# Antibody variants against a bacterial DUF2023 domain-containing protein

The target is a bacterial DUF2023 domain-containing protein: MATERIIPGEIRIFLNHIYEFKKGVRNMVLYTMSREHEEFAIRRLKNQKISYMIQEVGTNKINLFFGKPECMEAMRHIIIRPLNQLSAEEDFILGAMLGYDLCQQCKRYCNKKEGIKIAV

The starting antibody Fv, with its heavy (HC) and light (LC) chains each numbered sequentially, is: VH: EVQLVQSGAEVKKPGASVKVSCKASGYTSTNYFFHWVRQAPGQGLEWIGYIVLRGGFTTYRRKFQGRVTMTADTSTSTVYMELSSLRSEDTAVYYCARDGPVWQPSDYLDYWGQGTLVTVSS VL: DVQVTQSPSSLSASVGDRVTITCRSSQSLLSDNGKNYLSWYLHKPGKAPQLLIYEASNRASGVPDRFSGSGSGTDFTLTISSLQPEDFATYYCQQSYDDLYTFGQGTKVEIK

Predicted complex (target, then binder):
């Protein structure tokens, strides 16, 4: 079975994120992907003049942030630690900037301040 | 302060290879692109290619494809350019340069190394 | 590949003169992000090149006010409003739109 001509699913999702960003649907994207696709992603973002930052996730994955320069400058001050080690305030800012549901972000914030898991 | 420090001058014979180094200091980010540019005597600036320090992928000007190899050592913030099958026309000053940070892309070369003279003579 | 051509190839001028150098691109350097991917550099013998102007019109840090860049799309201009003795150099435009960073052939400015 020759599947090598098929674009990997992670690459298709990445390209759709770029499309949505270019359409103005999003001002910033966070996408976790396999490290094997890092070079393709960086080359595409650089060629399309899109600001980005990369955070390692273990040895096999990356967190790819890309978006408007203002968003990347703000994120540069926040993503200095692994995402699961952000302060409650940093975590809330990130969720808000990514456009996550406000009420869920507020519940998440309060749980982190109080050490209580949010009921799903 | 960002500084780019290059290796010293080299004299080579035709057919040999040369490897020039460029060490970045004053920051440790892997989010920068490093370029190589040369100027032969009496000629203008000529862009050779770039390397991404993180991951080491490269883009070369077509003229140099097959003769140039760029590599990176992220642990020392050092990039290298190797040019093979040297000819007298490759006699030039070779510069490394860094473009702007990825979070403010403008694709311009704001920091330059001091240059490395490579002389190819028989 | 995007090509850029400078004019003139050389010029002679006196201290205090206004100097204009042009750079023409084979295709538009204006991206959909609103930026022009055209830079200007100064290069003196025995020294590293120095960035003067980025994104067509932005003066780099520490570059004197007498240097200015203008233009958009395919036609760009570097202007030195009052030439000083230290401005005796070769000037290069560079496009970075197609990710290949092509330099113009250079303009040598000689002081008479």

All structures and binding changes described here are computed predictions, not measurements.

## The heavy-chain loops

HC F57 lies against E39, I42 and R43 on a target helix. What happens to affinity when HC F57→R is introduced?

Prediction: Affinity falls sharply, and no reliable bound structure emerges. Arginine probably covers target I42 less well than an aromatic ring does, and it brings a positive charge toward target R43.

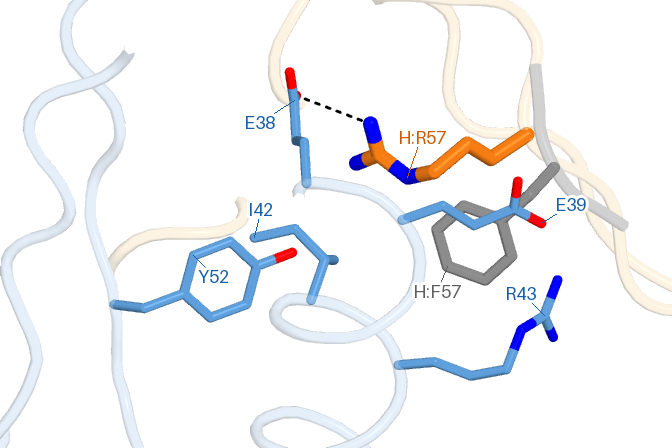
HC F57→R near target E39, I42 and R43, with the old side chain gray, the new one orange and target residues blue. In every panel, a dashed line is a polar contact in that particular model; the description keeps to bonds found in a majority of the models.

HC R54 forms salt bridges with target E38 and E56, touches I54 and sits near R35. HC W103 rests on target M72 and R76 and hydrogen-bonds to E73. Does HC R54→A + HC W103→T outperform the reference, the best design so far?

Prediction: No, it underperforms badly. The binder cannot be placed with confidence. Losing both the salt bridges and a broad ring is the likely cause, though the share of each edit is unknown.

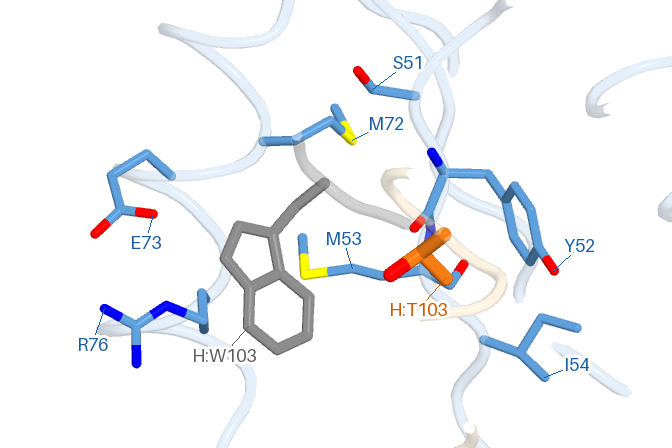
HC W103→T near target M72, E73 and R76, with the variant laid onto the earlier design's pose.

HC Y50 contacts target K46, while HC V102 lies against target Y52 and pairs with its backbone. Is HC Y50→H + HC V102→W the better binder?

Prediction: No, it is comparable. The histidine only grazes target K46, and the tryptophan trades target Y52 for M53. Gains and losses may cancel, or both may be small.

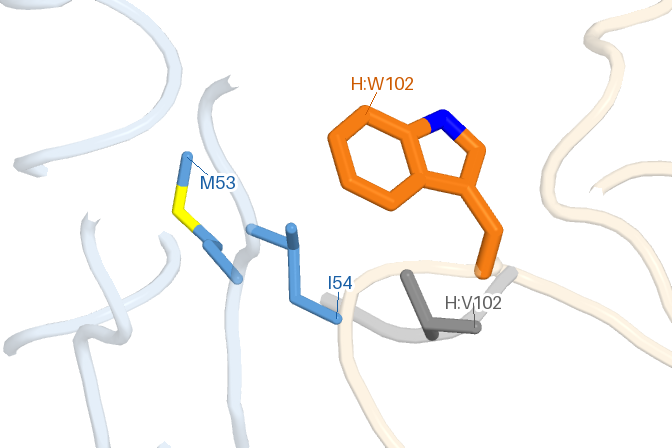
HC V102→W near target M53 and I54, with the old binder laid onto the new pose.

## CDR-L1 and CDR-H3

LC S31 makes only glancing contact with K49 in a target loop. What consequence does LC S31→H have for binding?

Prediction: Binding becomes stronger, and this variant becomes the reference. Histidine settles against target K49, although LC D32 loses its salt bridge to target K22. The ring probably covers more of the lysine's long hydrocarbon stem than serine can.

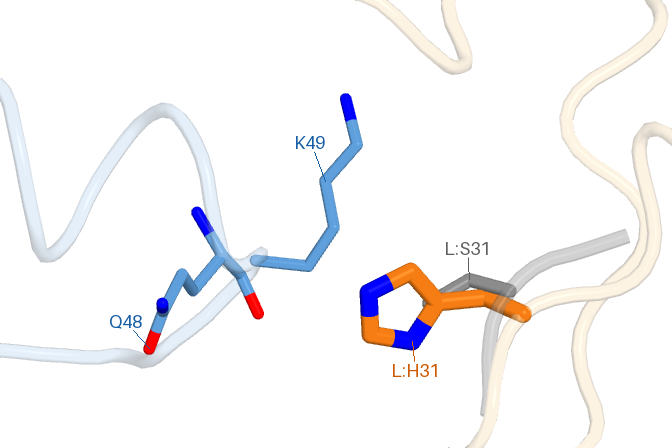
LC S31→H beside target Q48 and K49.

In this reference, HC W103 rests on target M53 and R76 and hydrogen-bonds to E73. What happens to affinity with HC W103→S?

Prediction: Affinity falls steeply. Serine takes over the backbone bond to target Y52 from HC V102 but keeps none of the tryptophan's contacts. It appears too small to span this surface.

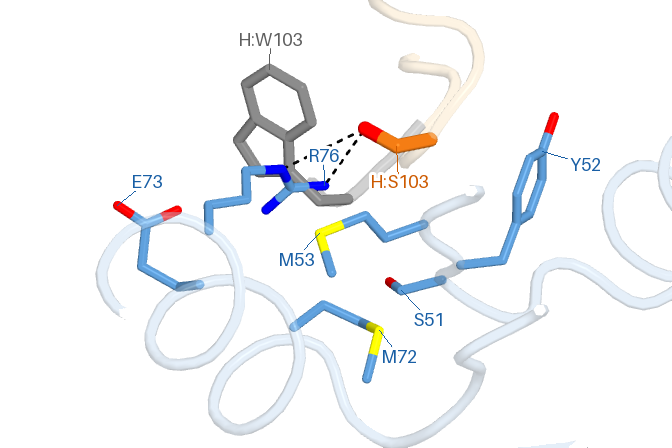
HC W103→S among target Y52, M53, E73 and R76.

HC V102 touches target Y52 and bonds to its backbone, and LC N33 brushes target K49. Is it correct to say that HC V102→L + LC N33→D outperforms the reference?

Prediction: No, it underperforms. Both positions keep their contacts. Elsewhere, HC F57 shifts from target R43 to E38, and LC D32 regains its salt bridge to target K22. These changes do not readily explain the decline.

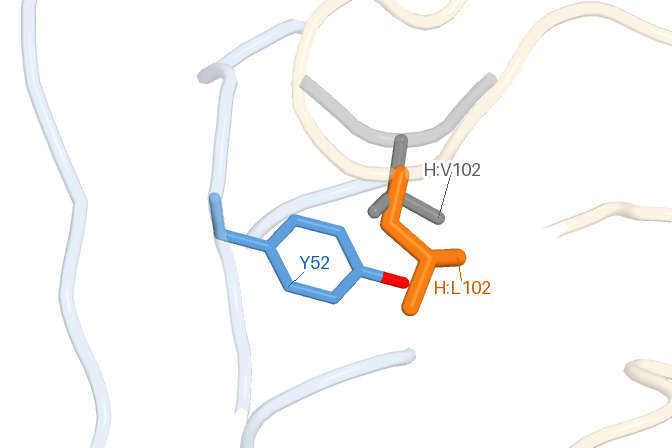
HC V102→L beside target Y52.

HC W103→D puts an acid in place of the ring that meets target M53, E73 and R76. Is this variant the better binder?

Prediction: No, it is far worse. Aspartate forms a salt bridge with target R76, touches Y52 and M53, and makes backbone hydrogen bonds. However, HC R54 leaves target I54, HC P105 moves from target S51 to Y52, and HC V102 loses its backbone pairing. A charge pair apparently cannot replace the burial of a large ring.

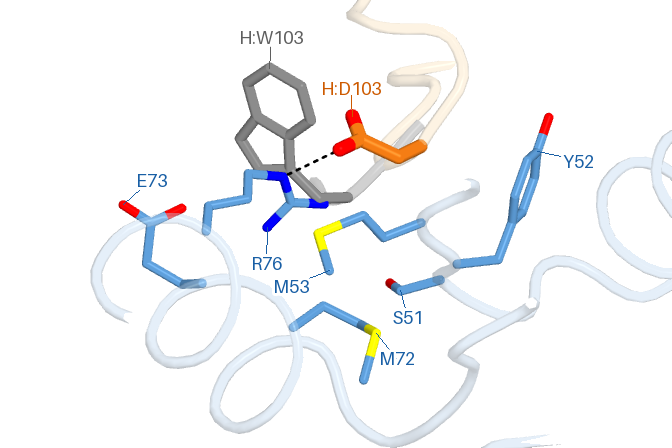
HC W103→D among target Y52, M53 and R76.

## Around the target's strand

HC V52, in CDR-H2, has no lasting contact with the target. What does HC V52→Y do to binding?

Prediction: Binding becomes stronger, and the edit joins LC H31 in the reference. The tyrosine reaches target I42 and Y52 and hydrogen-bonds to the latter. Filling this space seems to outweigh the loss of the bond between HC W103 and target E73.

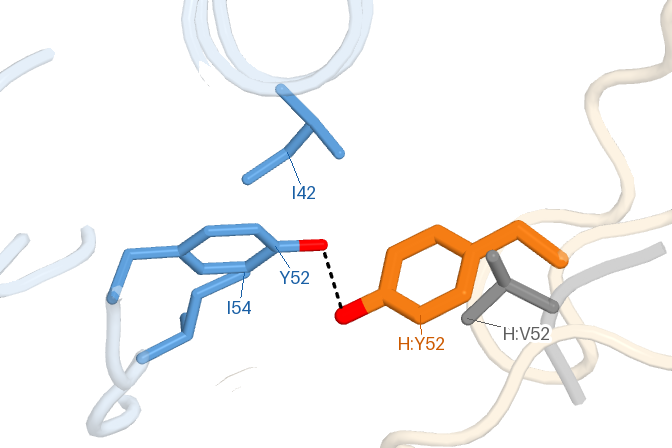
HC V52→Y near target I42, Y52 and I54.

HC R54 pairs with target E38 and E56 and touches I54, but lies close to the target's positive R35. What happens to affinity when HC R54→D reverses its charge?

Prediction: Affinity falls. Both salt bridges vanish, and aspartate faces the negative target E38. HC Y52 also loses its hydrogen bond, and LC D99 its packing against target K46. The two target acids probably matter more here than the neighbouring arginine.

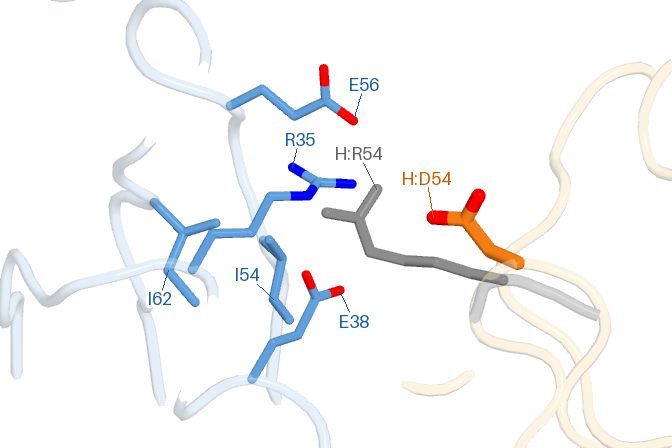
HC R54→D among target R35, E38, I54 and E56.

HC F33, in CDR-H1, leans on target K46. Does HC F33→Y outperform the reference?

Prediction: No, performance is on par. The ring stays on target K46 and adds a hydrogen bond to target Y52. That bond may only repay the cost of taking the hydroxyl out of water.

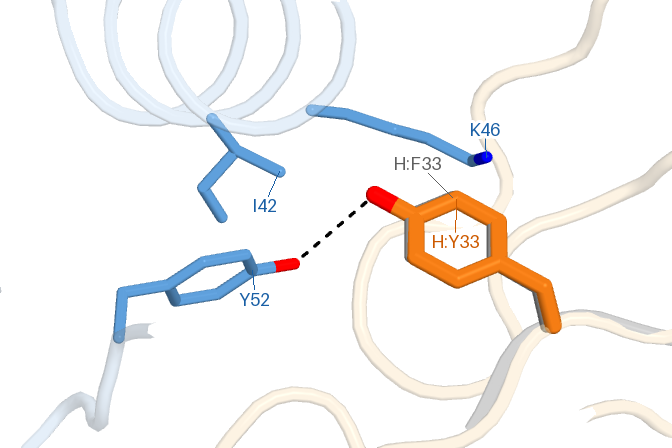
HC F33→Y near target I42, K46 and Y52.

HC W103 now pairs with the backbone of target Y52 while covering M53 and R76. Does HC W103→D make a better binder in this setting?

Prediction: No, it is worse. Aspartate touches target R76 and forms a backbone hydrogen bond with it, but leaves M53. HC V102 loses its backbone bond to target Y52, and LC D99 its packing against target K46. Both aspartate variants suggest that this position needs bulk.

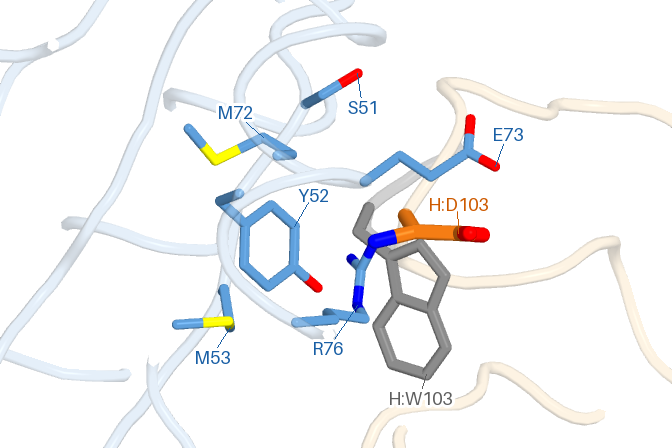
HC W103→D near target Y52, M53, E73 and R76.

## The target's K46 and K49

LC D99, in CDR-L3, lies against target K46 and forms a salt bridge with it. What consequence does LC D99→Y have?

Prediction: Essentially none; binding is about the same. Tyrosine only skims target N47, and LC Y101 loses its bond to target K46. Meanwhile, HC D99 gains a salt bridge to that lysine and LC Y97 a backbone bond to target K49, which may compensate.

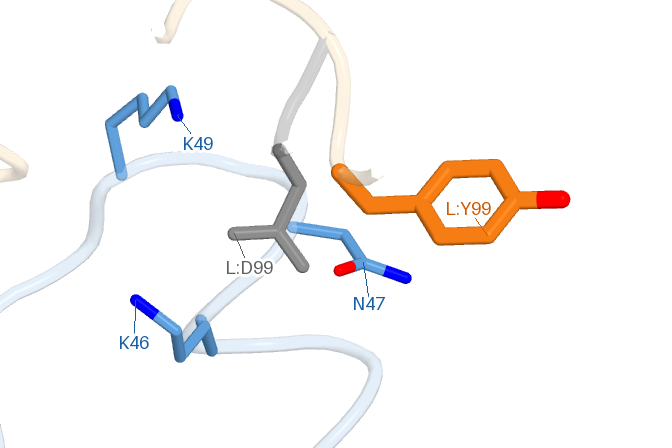
LC D99→Y near target K46, N47 and K49.

In CDR-H3, HC P105 rests on target S51, and HC D107 forms salt bridges with target K46 and K49. What happens to affinity with HC P105→A + HC D107→N?

Prediction: Affinity rises, and both edits enter the reference. Alanine contacts target K49 and S51 and bonds to S51 through its backbone, while asparagine replaces the salt bridges with a hydrogen bond to target K49. HC W103 exchanges its bond to target Y52 for bonds to S51 and E73. LC N33 gains a bond to the target K49 backbone, and LC Y101 loses one to target K46. Removing proline frees a backbone NH and may let the loop settle, but neither edit is tested alone.

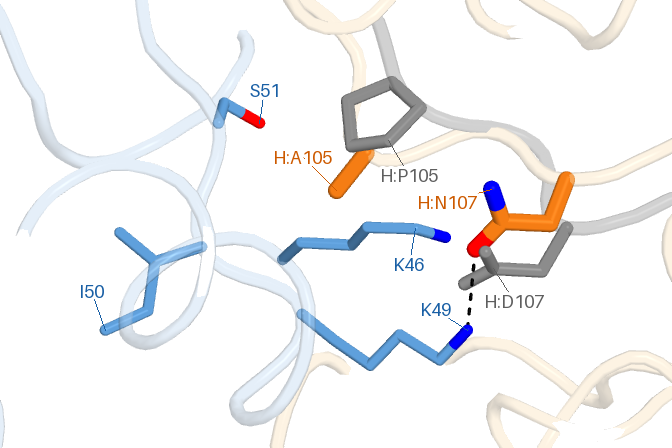
HC P105→A + HC D107→N beside target K46, K49 and S51.

LC Y97 scarcely reaches target K49. Is it correct to say that LC Y97→F outperforms the reference?

Prediction: No, the two are on par. Phenylalanine bonds to target K49 through its backbone, which tyrosine can also do, so the hydroxyl seems dispensable.

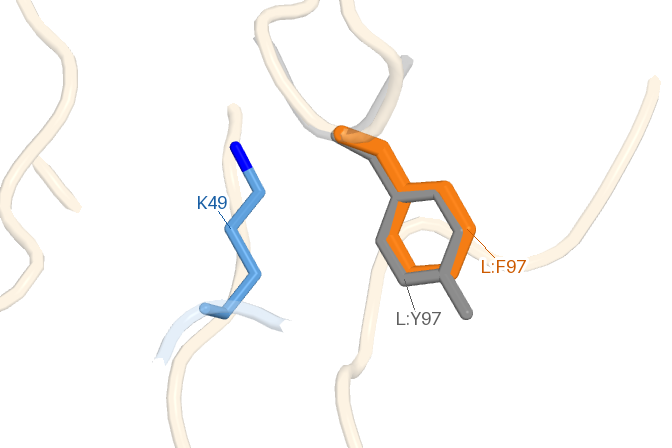
LC Y97→F beside target K49.

LC Y37, in CDR-L1, lies along target K49. Is LC Y37→W the better binder?

Prediction: No, it is comparable. Tryptophan keeps the contact, suggesting that either ring serves. Nearby polar contacts rearrange: HC N107 and LC N33 lose bonds to target K49 as LC Y97 gains one, HC D99 replaces LC D99 at target K46, and LC D32 pairs with target K22.

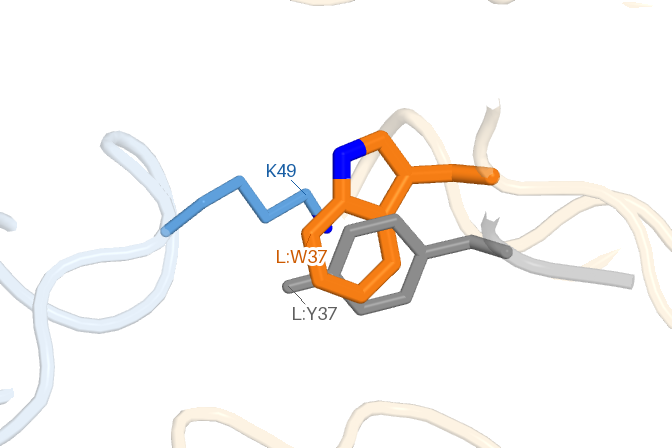
LC Y37→W beside target K49.

## The target's helices and the tip of CDR-H3

The HC T58 backbone bonds to target R43, while HC W103 covers target M53 and R76 and bonds to S51 and E73. What consequence does HC T58→D + HC W103→N have?

Prediction: Binding becomes weaker. Aspartate keeps the backbone bond. Asparagine bonds to target E73 and the Y52 backbone but no longer covers M53 or R76. That lost packing is a plausible cause, in line with the other tryptophan replacements, though HC D58 may contribute.

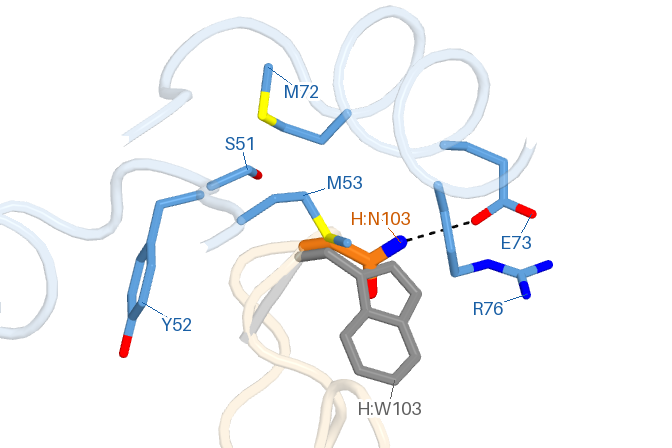
HC W103→N among target Y52, M53, E73 and R76.

HC V102 touches target Y52 and pairs with its backbone, and HC Q104 hydrogen-bonds to target E73. What happens to affinity with HC V102→P + HC Q104→P?

Prediction: Affinity falls. HC P102 keeps the valine's contacts, while HC P104 gives up target E73 for P69. Despite some new contacts elsewhere, HC W103 and HC N107 lose their respective bonds to target S51 and K49, and HC Y50 leaves target K46. Two prolines may constrain the loop too much, though their effects cannot be separated.

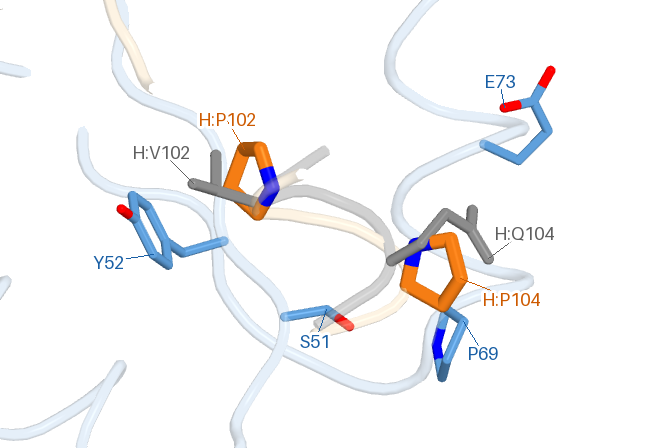
HC V102→P + HC Q104→P near target S51, Y52, P69 and E73.

## The whole interface

The best design carries LC S31→H + HC V52→Y + HC P105→A + HC D107→N. It is predicted to bind far better than the start, with a confidently modelled interface.

Its sequence is: VH: EVQLVQSGAEVKKPGASVKVSCKASGYTSTNYFFHWVRQAPGQGLEWIGYIYLRGGFTTYRRKFQGRVTMTADTSTSTVYMELSSLRSEDTAVYYCARDGPVWQASNYLDYWGQGTLVTVSS VL: DVQVTQSPSSLSASVGDRVTITCRSSQSLLHDNGKNYLSWYLHKPGKAPQLLIYEASNRASGVPDRFSGSGSGTDFTLTISSLQPEDFATYYCQQSYDDLYTFGQGTKVEIK

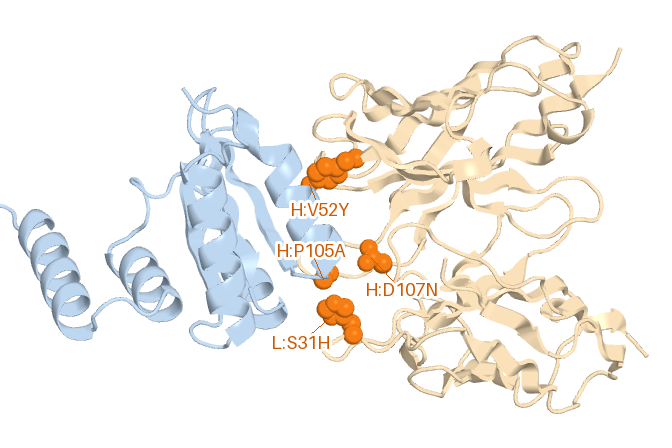
The final complex, with the target pale blue, the binder pale orange and side chains that differ from the start as orange spheres.

The predictions favor aromatic side chains at three heavy-chain positions: HC W103 over target M53 and R76, HC F57 on the helix around target I42, and HC Y52 against target I42 and Y52. They also favor a positive HC R54 facing target E38 and E56. Around target K49 and S51, they prefer a ring at LC H31 and the combination of small HC A105 with neutral HC N107.

Aromatic swaps at HC 33, LC 37 and LC 97 make little predicted difference. The changes to avoid, by these predictions, are small polar or acidic residues at HC 103, arginine at HC 57, an acid at HC 54, paired prolines around HC W103, and HC L102 combined with LC D33.